Side-chain replacements in a nanobody against an HMA domain

The target is an HMA domain-containing protein from the Bacteroidota/Chlorobiota group, possibly one domain of a longer chain: MKTLQFKTNINCGGCIKAVTPTLNQEAGVGNWQVDTTSPDKILTVTSDQLTAEQVVQAVEKAGFNIAAA

The starting binder is a nanobody (VHH): QVQLQESGGGLVQAGGSLRLSCAASGSIASALLVGWYRQAPGKQRELVAAISRRGFINYANSVKGRFTISRDNAANTVYLQMNSLKPEDTAVYYCNVLEEEDPFHPVQYWGQGTQVTVSS

Backbone model:
């Protein structure tokens, strides 16, 4: 099990709601979270089956931006 | 191993422009994310701009409309055009490349940084 972290622009409850279907499908319910209280809006994903590329693509597919943490 | 070297920093008056370059020692065409980050004294390093392999670009809100990131994969170089500079843009600017050498082992490479100082 590994942890991946990225900076995002996922910055509000509505943004969380918008990204939830995609991240639940890709990472699994309970295997990701976004810290919207920090300026960096860090997305944390815990998985042994997802690559960094898959996480980046999922966030972009959901309509949000992503950068290296 | 990829080595990154930033250049183009310096002292500039507010309202001026600078163009930063980040030369890579190897190919960056497959890099998942490339970008520019900055750190002012006493602050955490923050995103300035990043571009994904698929071409998606992420700018910090504080620089939108003033800064432009680009990449030249044939030259293995990432650029940051900085216009309308403000004193609050003063920082050390770092280039970053995120790659996946192995599908489950992402690797980040950082440059040593270039100082940008904007005087009022």

The site spans a target helix carrying A52, E53, V56, Q57 and E60, together with strands near both ends of the target chain, around K2 to K7 and N65 to A68. The binder meets it with all three CDR loops and the framework residues Y37 and L47. Residues are numbered sequentially along each chain, with no antibody numbering scheme.

Every structure and binding effect described here is computed, and none is measured. Each trial alters the incumbent, the best design so far, and is compared with it.

1. What happens when the binder takes R to K at position 53, in CDR2, and E to F at position 100, in CDR3? The variant ranks worse, and both replacements are dropped. In the incumbent, R53 forms a salt bridge with target E53, while E100 rests against target T51 and A52 and hydrogen-bonds to the backbone of A52 and E53. Lysine keeps the positive charge, but phenylalanine cannot make those hydrogen bonds. The variant has no reliable pose, and neither replacement can be blamed alone.

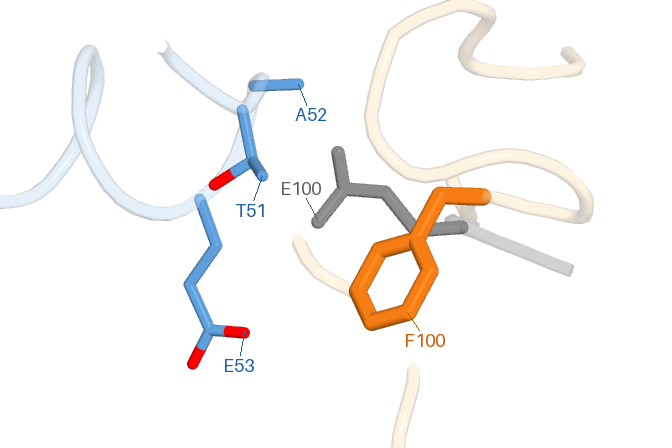
E to F at binder position 100 beside target T51, A52 and E53, with the old side chain gray, the new one orange and target residues blue. Throughout, dashed lines are the polar contacts of just the one model drawn; the text goes by what most predictions agree on, which may be fewer bonds.

2. How does A to P at position 50, in CDR2, fare? It underperforms in silico and is set aside. The binder's A50 lies against target A67, one methyl side chain meeting another. Proline adds a ring and removes a backbone NH, which may disturb the binder's strand here, though the variant's placement is too uncertain to tell.

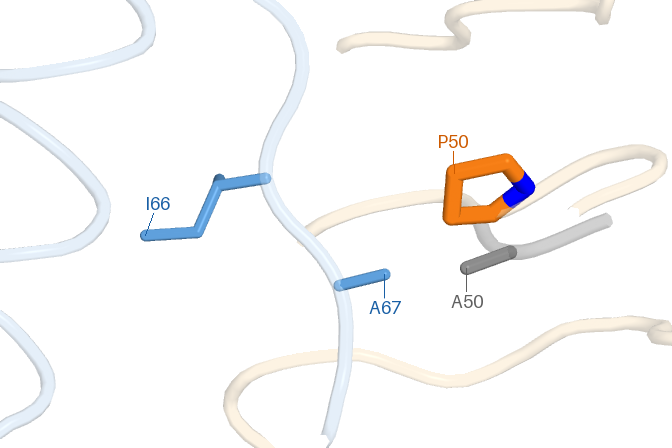
A to P at binder position 50, with target I66 and A67.

3. What about N to L at position 96, at the base of CDR3? Binding is predicted to be weaker, so asparagine stays. The binder's N96 only grazes target A68, and the leucine variant cannot be placed with confidence. So faint a contact does not explain the loss.

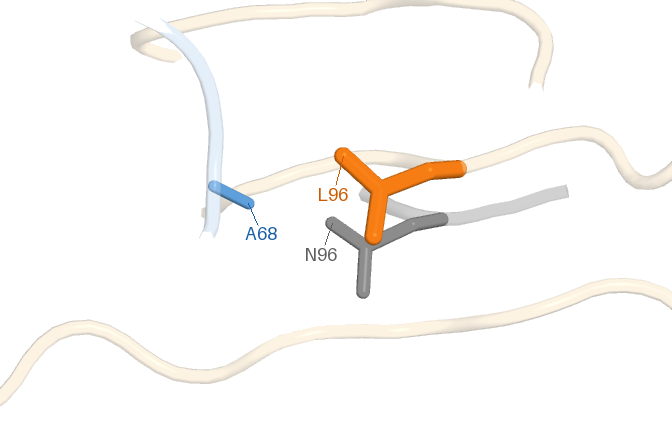
N to L at binder position 96, with target A68.

4. Where does Q to Y at position 108, late in CDR3, leave the design? It ranks worse and is discarded. The binder's Q108 just brushes A68 and A69 at the end of the target chain. Tyrosine offers a broad aromatic face, but no dependable pose shows it being used, and the cause remains unclear.

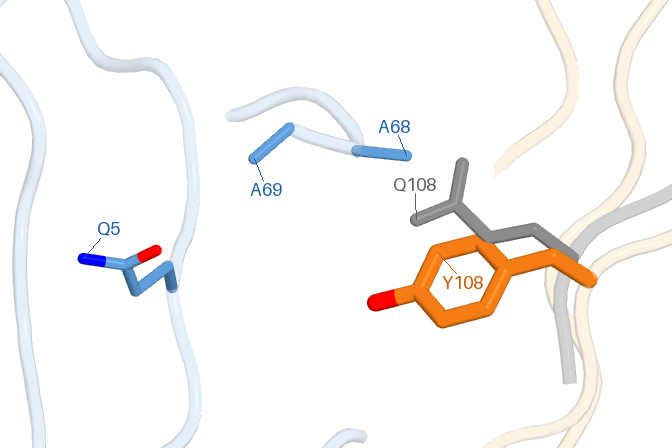
Q to Y at binder position 108, with target Q5, A68 and A69.

5. What follows from L to V at position 33, in CDR1? The variant is predicted to bind more weakly, and leucine is retained. The binder's L33 nestles against target F6, A67 and A68. Valine is also hydrophobic but is one carbon smaller, so it plausibly underfills this patch. Its own contacts are unknown because the modelled arrangement is uncertain.

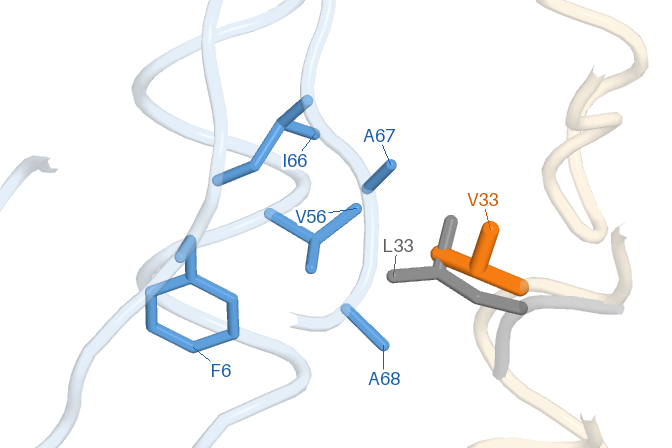
L to V at binder position 33, with target F6, V56, I66, A67 and A68.

6. What does N to M at position 58, in CDR2, do? The variant ranks far better and becomes the incumbent. The binder's N58 touches only target N65, whereas M58 stretches across K7, T8, N9, N65, I66 and A67. Methionine is long, flexible and nonpolar, and can lie along the carbon atoms of even polar residues. Covering both target strands in this way is the likely source of the gain.

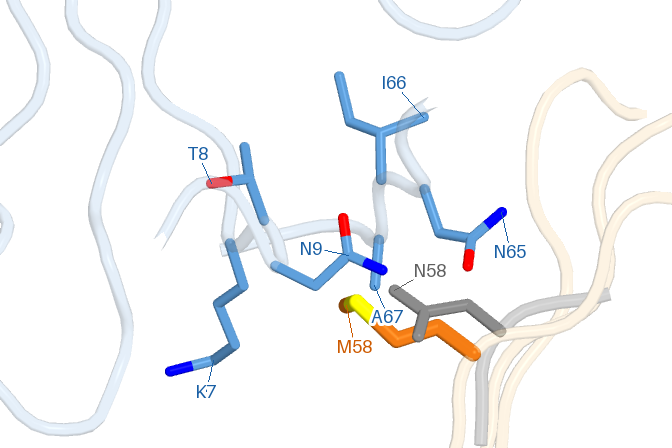
N to M at binder position 58, with target K7, T8, N9, N65, I66 and A67.

7. How do M to N at position 58 and F to Y at position 104, in CDR3, fare together? The pair underperforms by a wide margin in silico, and the incumbent stands. Position 58 falls back to touching target N65 alone. The binder's Y104 keeps the backbone hydrogen bond to target K2 and the contact with T51, but loses Q49 and L50. A new hydrogen bond from the backbone of binder I57 to target N65 does not compensate. Trial 6 suggests that losing methionine accounts for much of the drop, while tyrosine's share is unknown.

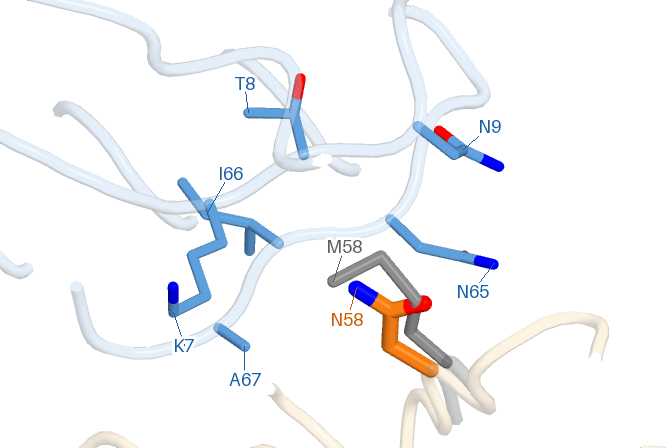
M to N at binder position 58, with target K7, T8, N9, N65, I66 and A67.

8. What comes of L to I at position 33? The ranking is about the same, so the incumbent keeps leucine. The binder's L33 now sits among target F6, V56, I66 and A67. Isoleucine retains all but F6, and elsewhere binder Q108 settles against target A68. Taken with the valine result, this suggests that hydrophobic volume matters more here than where the side chain branches.

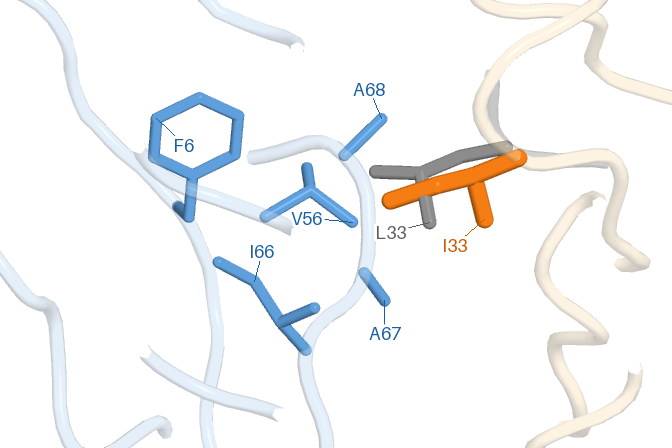
L to I at binder position 33, with target F6, V56, I66, A67 and A68.

9. What is the effect of P to T at position 103, in CDR3? Predicted binding hardly changes, and the replacement is not adopted. Proline and threonine alike only skim target T51. The position lies at the rim of the interface, and the loop apparently tolerates losing the proline ring.

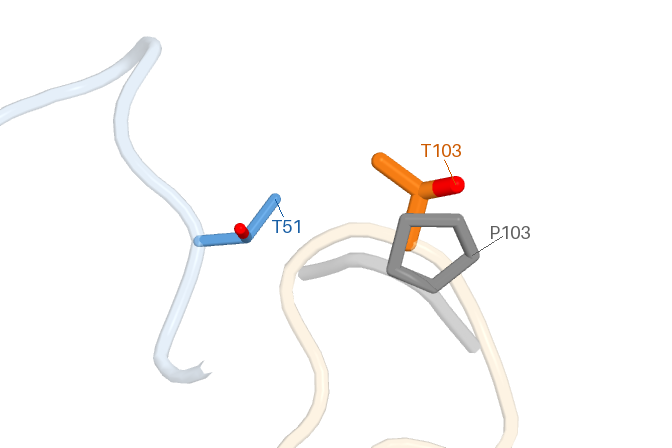
P to T at binder position 103, with target T51.

10. How does the design respond to F to R at position 56, in CDR2? It performs about equally in silico, and phenylalanine stays. Both side chains lean on target E60, but arginine adds hydrogen bonds to target N65 and the backbone of G63 and F64. The backbone of binder I57 also bonds to N65, while binder Y37 loses touch with target K7. Extra hydrogen bonds need not bring a net gain, perhaps because they replace bonds to water and restrain a flexible side chain.

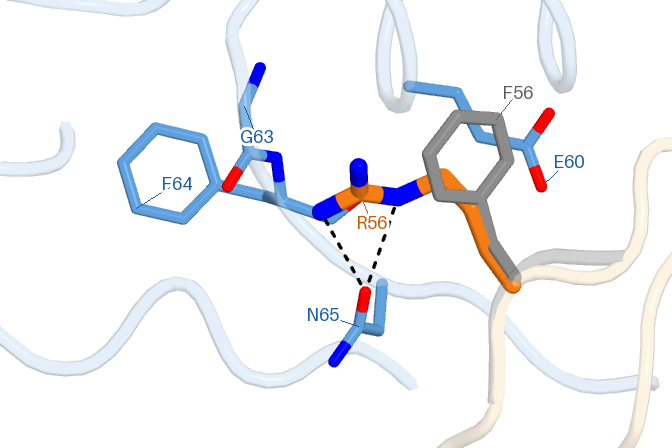
F to R at binder position 56, with target E60, G63, F64 and N65.

11. What does E to S at position 100 bring? The variant is predicted to bind more weakly and is rejected. Serine removes a negative charge close to target E53, but makes no lasting contact, giving up T51, A52 and the hydrogen bonds to the target backbone. Binder P103 gains contact with target T51, while binder F104 loses its backbone bond to K2. Glutamate probably caps the start of the target helix, where exposed NH groups welcome a carboxylate, and that seems to outweigh the repulsion.

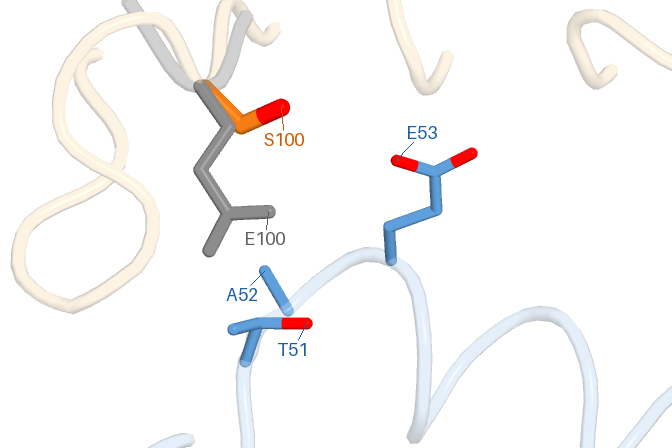
E to S at binder position 100, with target T51, A52 and E53.

12. What happens with P to W at position 106, in CDR3? The design ranks far worse, so proline remains. The binder's P106 tucks against target L4 and A52, and with tryptophan no trustworthy complex emerges. The large indole may not fit, or the loop may need proline's rigidity.

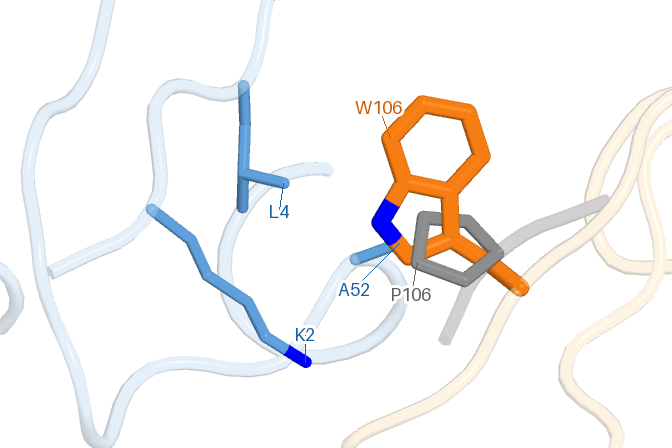
P to W at binder position 106, with target K2, L4 and A52.

13. What results from L to P at position 32, in CDR1, with E to M at position 99, in CDR3? The pair outperforms the incumbent in silico, and both are carried forward. The binder's P32 meets target A52 and E53 just as leucine does, and neither residue at position 99 holds a steady contact. Binder M58 loses target A67, and binder E100 is no longer close to the like charge of target E53. Eased repulsion or a stiffer CDR1 could help, but this trial cannot divide the credit.

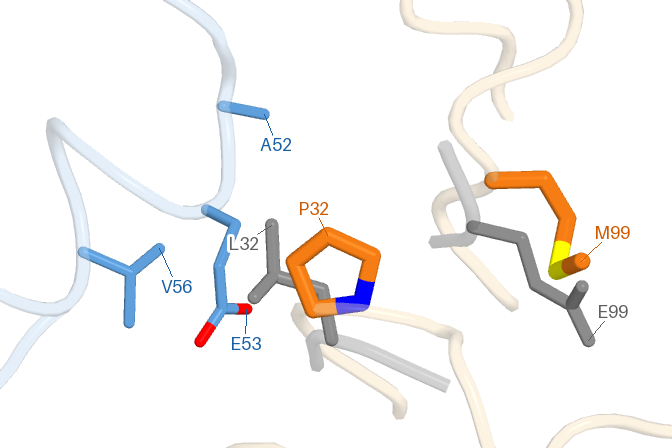
L to P at binder position 32 and E to M at position 99, with target A52, E53 and V56.

14. And H to G at position 105, in CDR3? This variant is predicted to bind more tightly and takes over as the incumbent. Histidine and glycine both make only glancing contact with target K2, and neighbouring binder F104 stops resting against target K2, Q49 and T51. The contacts do not explain the gain, although glycine might let the loop turn with less strain.

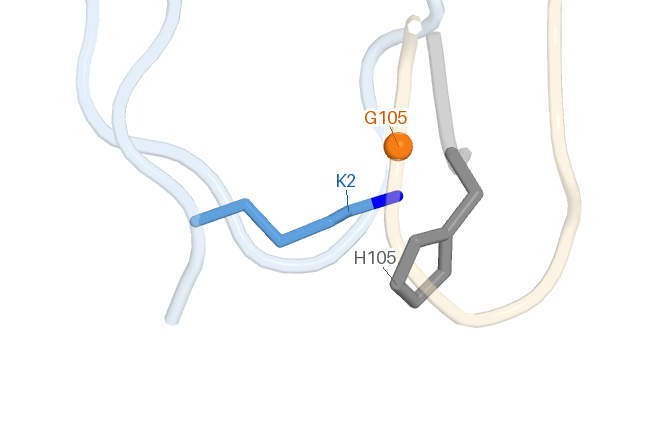
H to G at binder position 105, with target K2.

15. How do S to R at position 52, in CDR2, and N to G at position 96 fare? Together they rank far worse, and neither is kept. The binder's S52 hydrogen-bonds to target E60, while N96 is marginal to target A68. Arginine could complement the glutamate's charge, but it needs much more room than serine, and glycine may loosen the base of CDR3. With no credible pose and two replacements, the cause stays open.

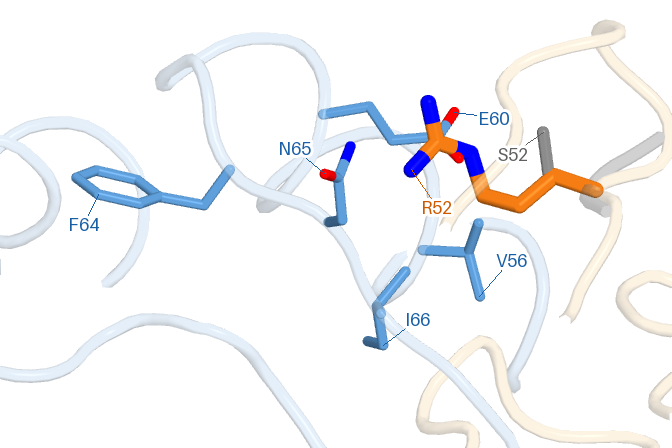
S to R at binder position 52, laid onto the earlier design's pose, with target V56, E60, F64, N65 and I66.

16. What does E to V at position 100 do? Much weaker binding is predicted, and glutamate is retained. Valine's side chain cannot accept the hydrogen bonds that binder E100 receives from the backbone of target A52 and E53, and the complex has no well-defined arrangement. Serine, valine and the phenylalanine of the paired trial all lack a long polar reach, which fits the proposed helix cap.

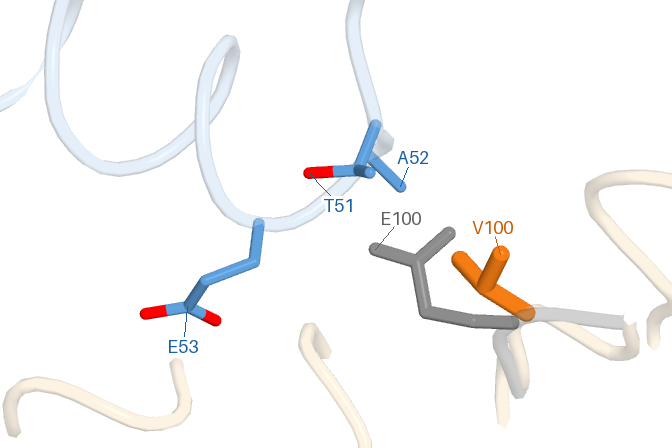
E to V at binder position 100, laid onto the earlier design's pose, with target T51, A52 and E53.

17. What follows from P to L at position 32? The variant underperforms in silico, so proline stays. Leucine touches the same target residues, A52 and E53. Binder M58 regains target A67, but binder E100 again lies near the negative charge of target E53. Because M99 is unchanged, this trial shows that proline itself contributes, possibly by positioning the binder so that those charges stay apart.

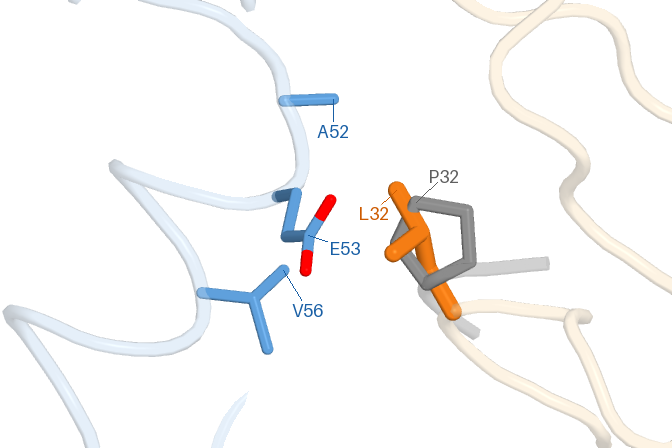
P to L at binder position 32, with target A52, E53 and V56.

18. What about L to F at position 33? It ranks far worse and is dropped. The binder's L33 fits among target F6, V56, I66 and A67, whereas the phenylalanine variant finds no convincing placement. With valine worse and isoleucine level, the inference is a hydrophobic pocket of about leucine's size, too tight for an aromatic ring.

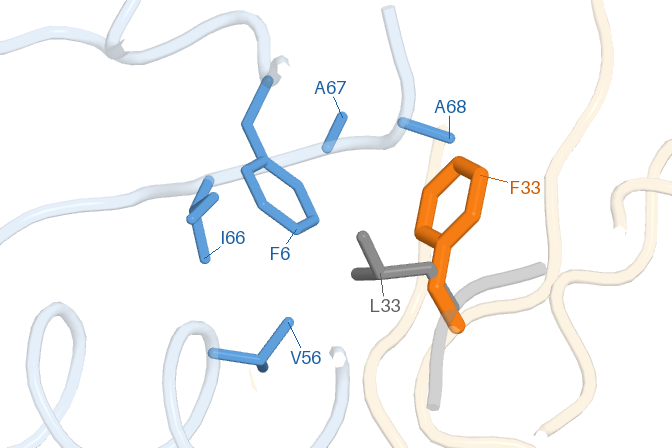
L to F at binder position 33, with target F6, V56, I66, A67 and A68.

The best design overall comes from trial 14, ranks far better than the start and has a confidently predicted interface. It carries L to P at position 32, N to M at position 58, E to M at position 99 and H to G at position 105.

Its sequence is: QVQLQESGGGLVQAGGSLRLSCAASGSIASAPLVGWYRQAPGKQRELVAAISRRGFIMYANSVKGRFTISRDNAANTVYLQMNSLKPEDTAVYYCNVLMEEDPFGPVQYWGQGTQVTVSS

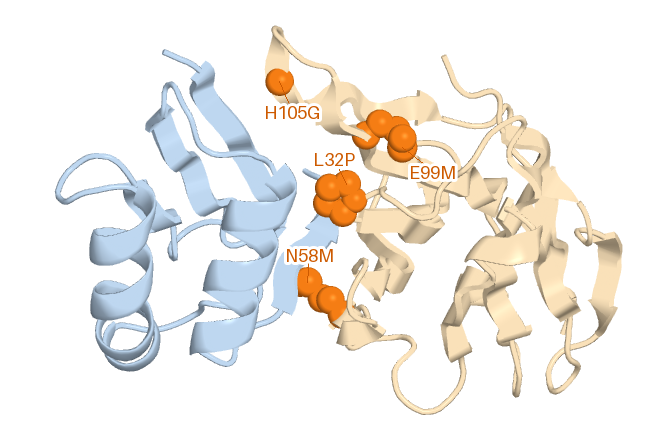
The whole final complex, with the target pale blue, the binder pale orange and the side chains that differ from the start as orange spheres.

What, then, does this target want from a binder? The predictions favor a long, flexible nonpolar side chain at binder position 58, lying across target T8, N9, N65 and I66. They favor a leucine-sized aliphatic residue at position 33, against target F6, V56, I66 and A67, and glutamate at position 100, bonding to the helix backbone at target A52 and E53. Around these anchors they prefer compact binder residues: proline at 32 and 106, alanine at 50 and glycine at 105. Binder S52 keeps its hydrogen bond to target E60, though it is never tested alone, and the value of M99 is likewise unresolved.

Binder positions 56 and 103 tolerate the alternatives tried, without gain. The predictions argue against shrinking or enlarging position 33, removing the carboxylate at 100, and introducing proline at 50 or tryptophan at 106. They also disfavor leucine at 96 and tyrosine at 108, so a light contact is no guarantee that a position is free to change.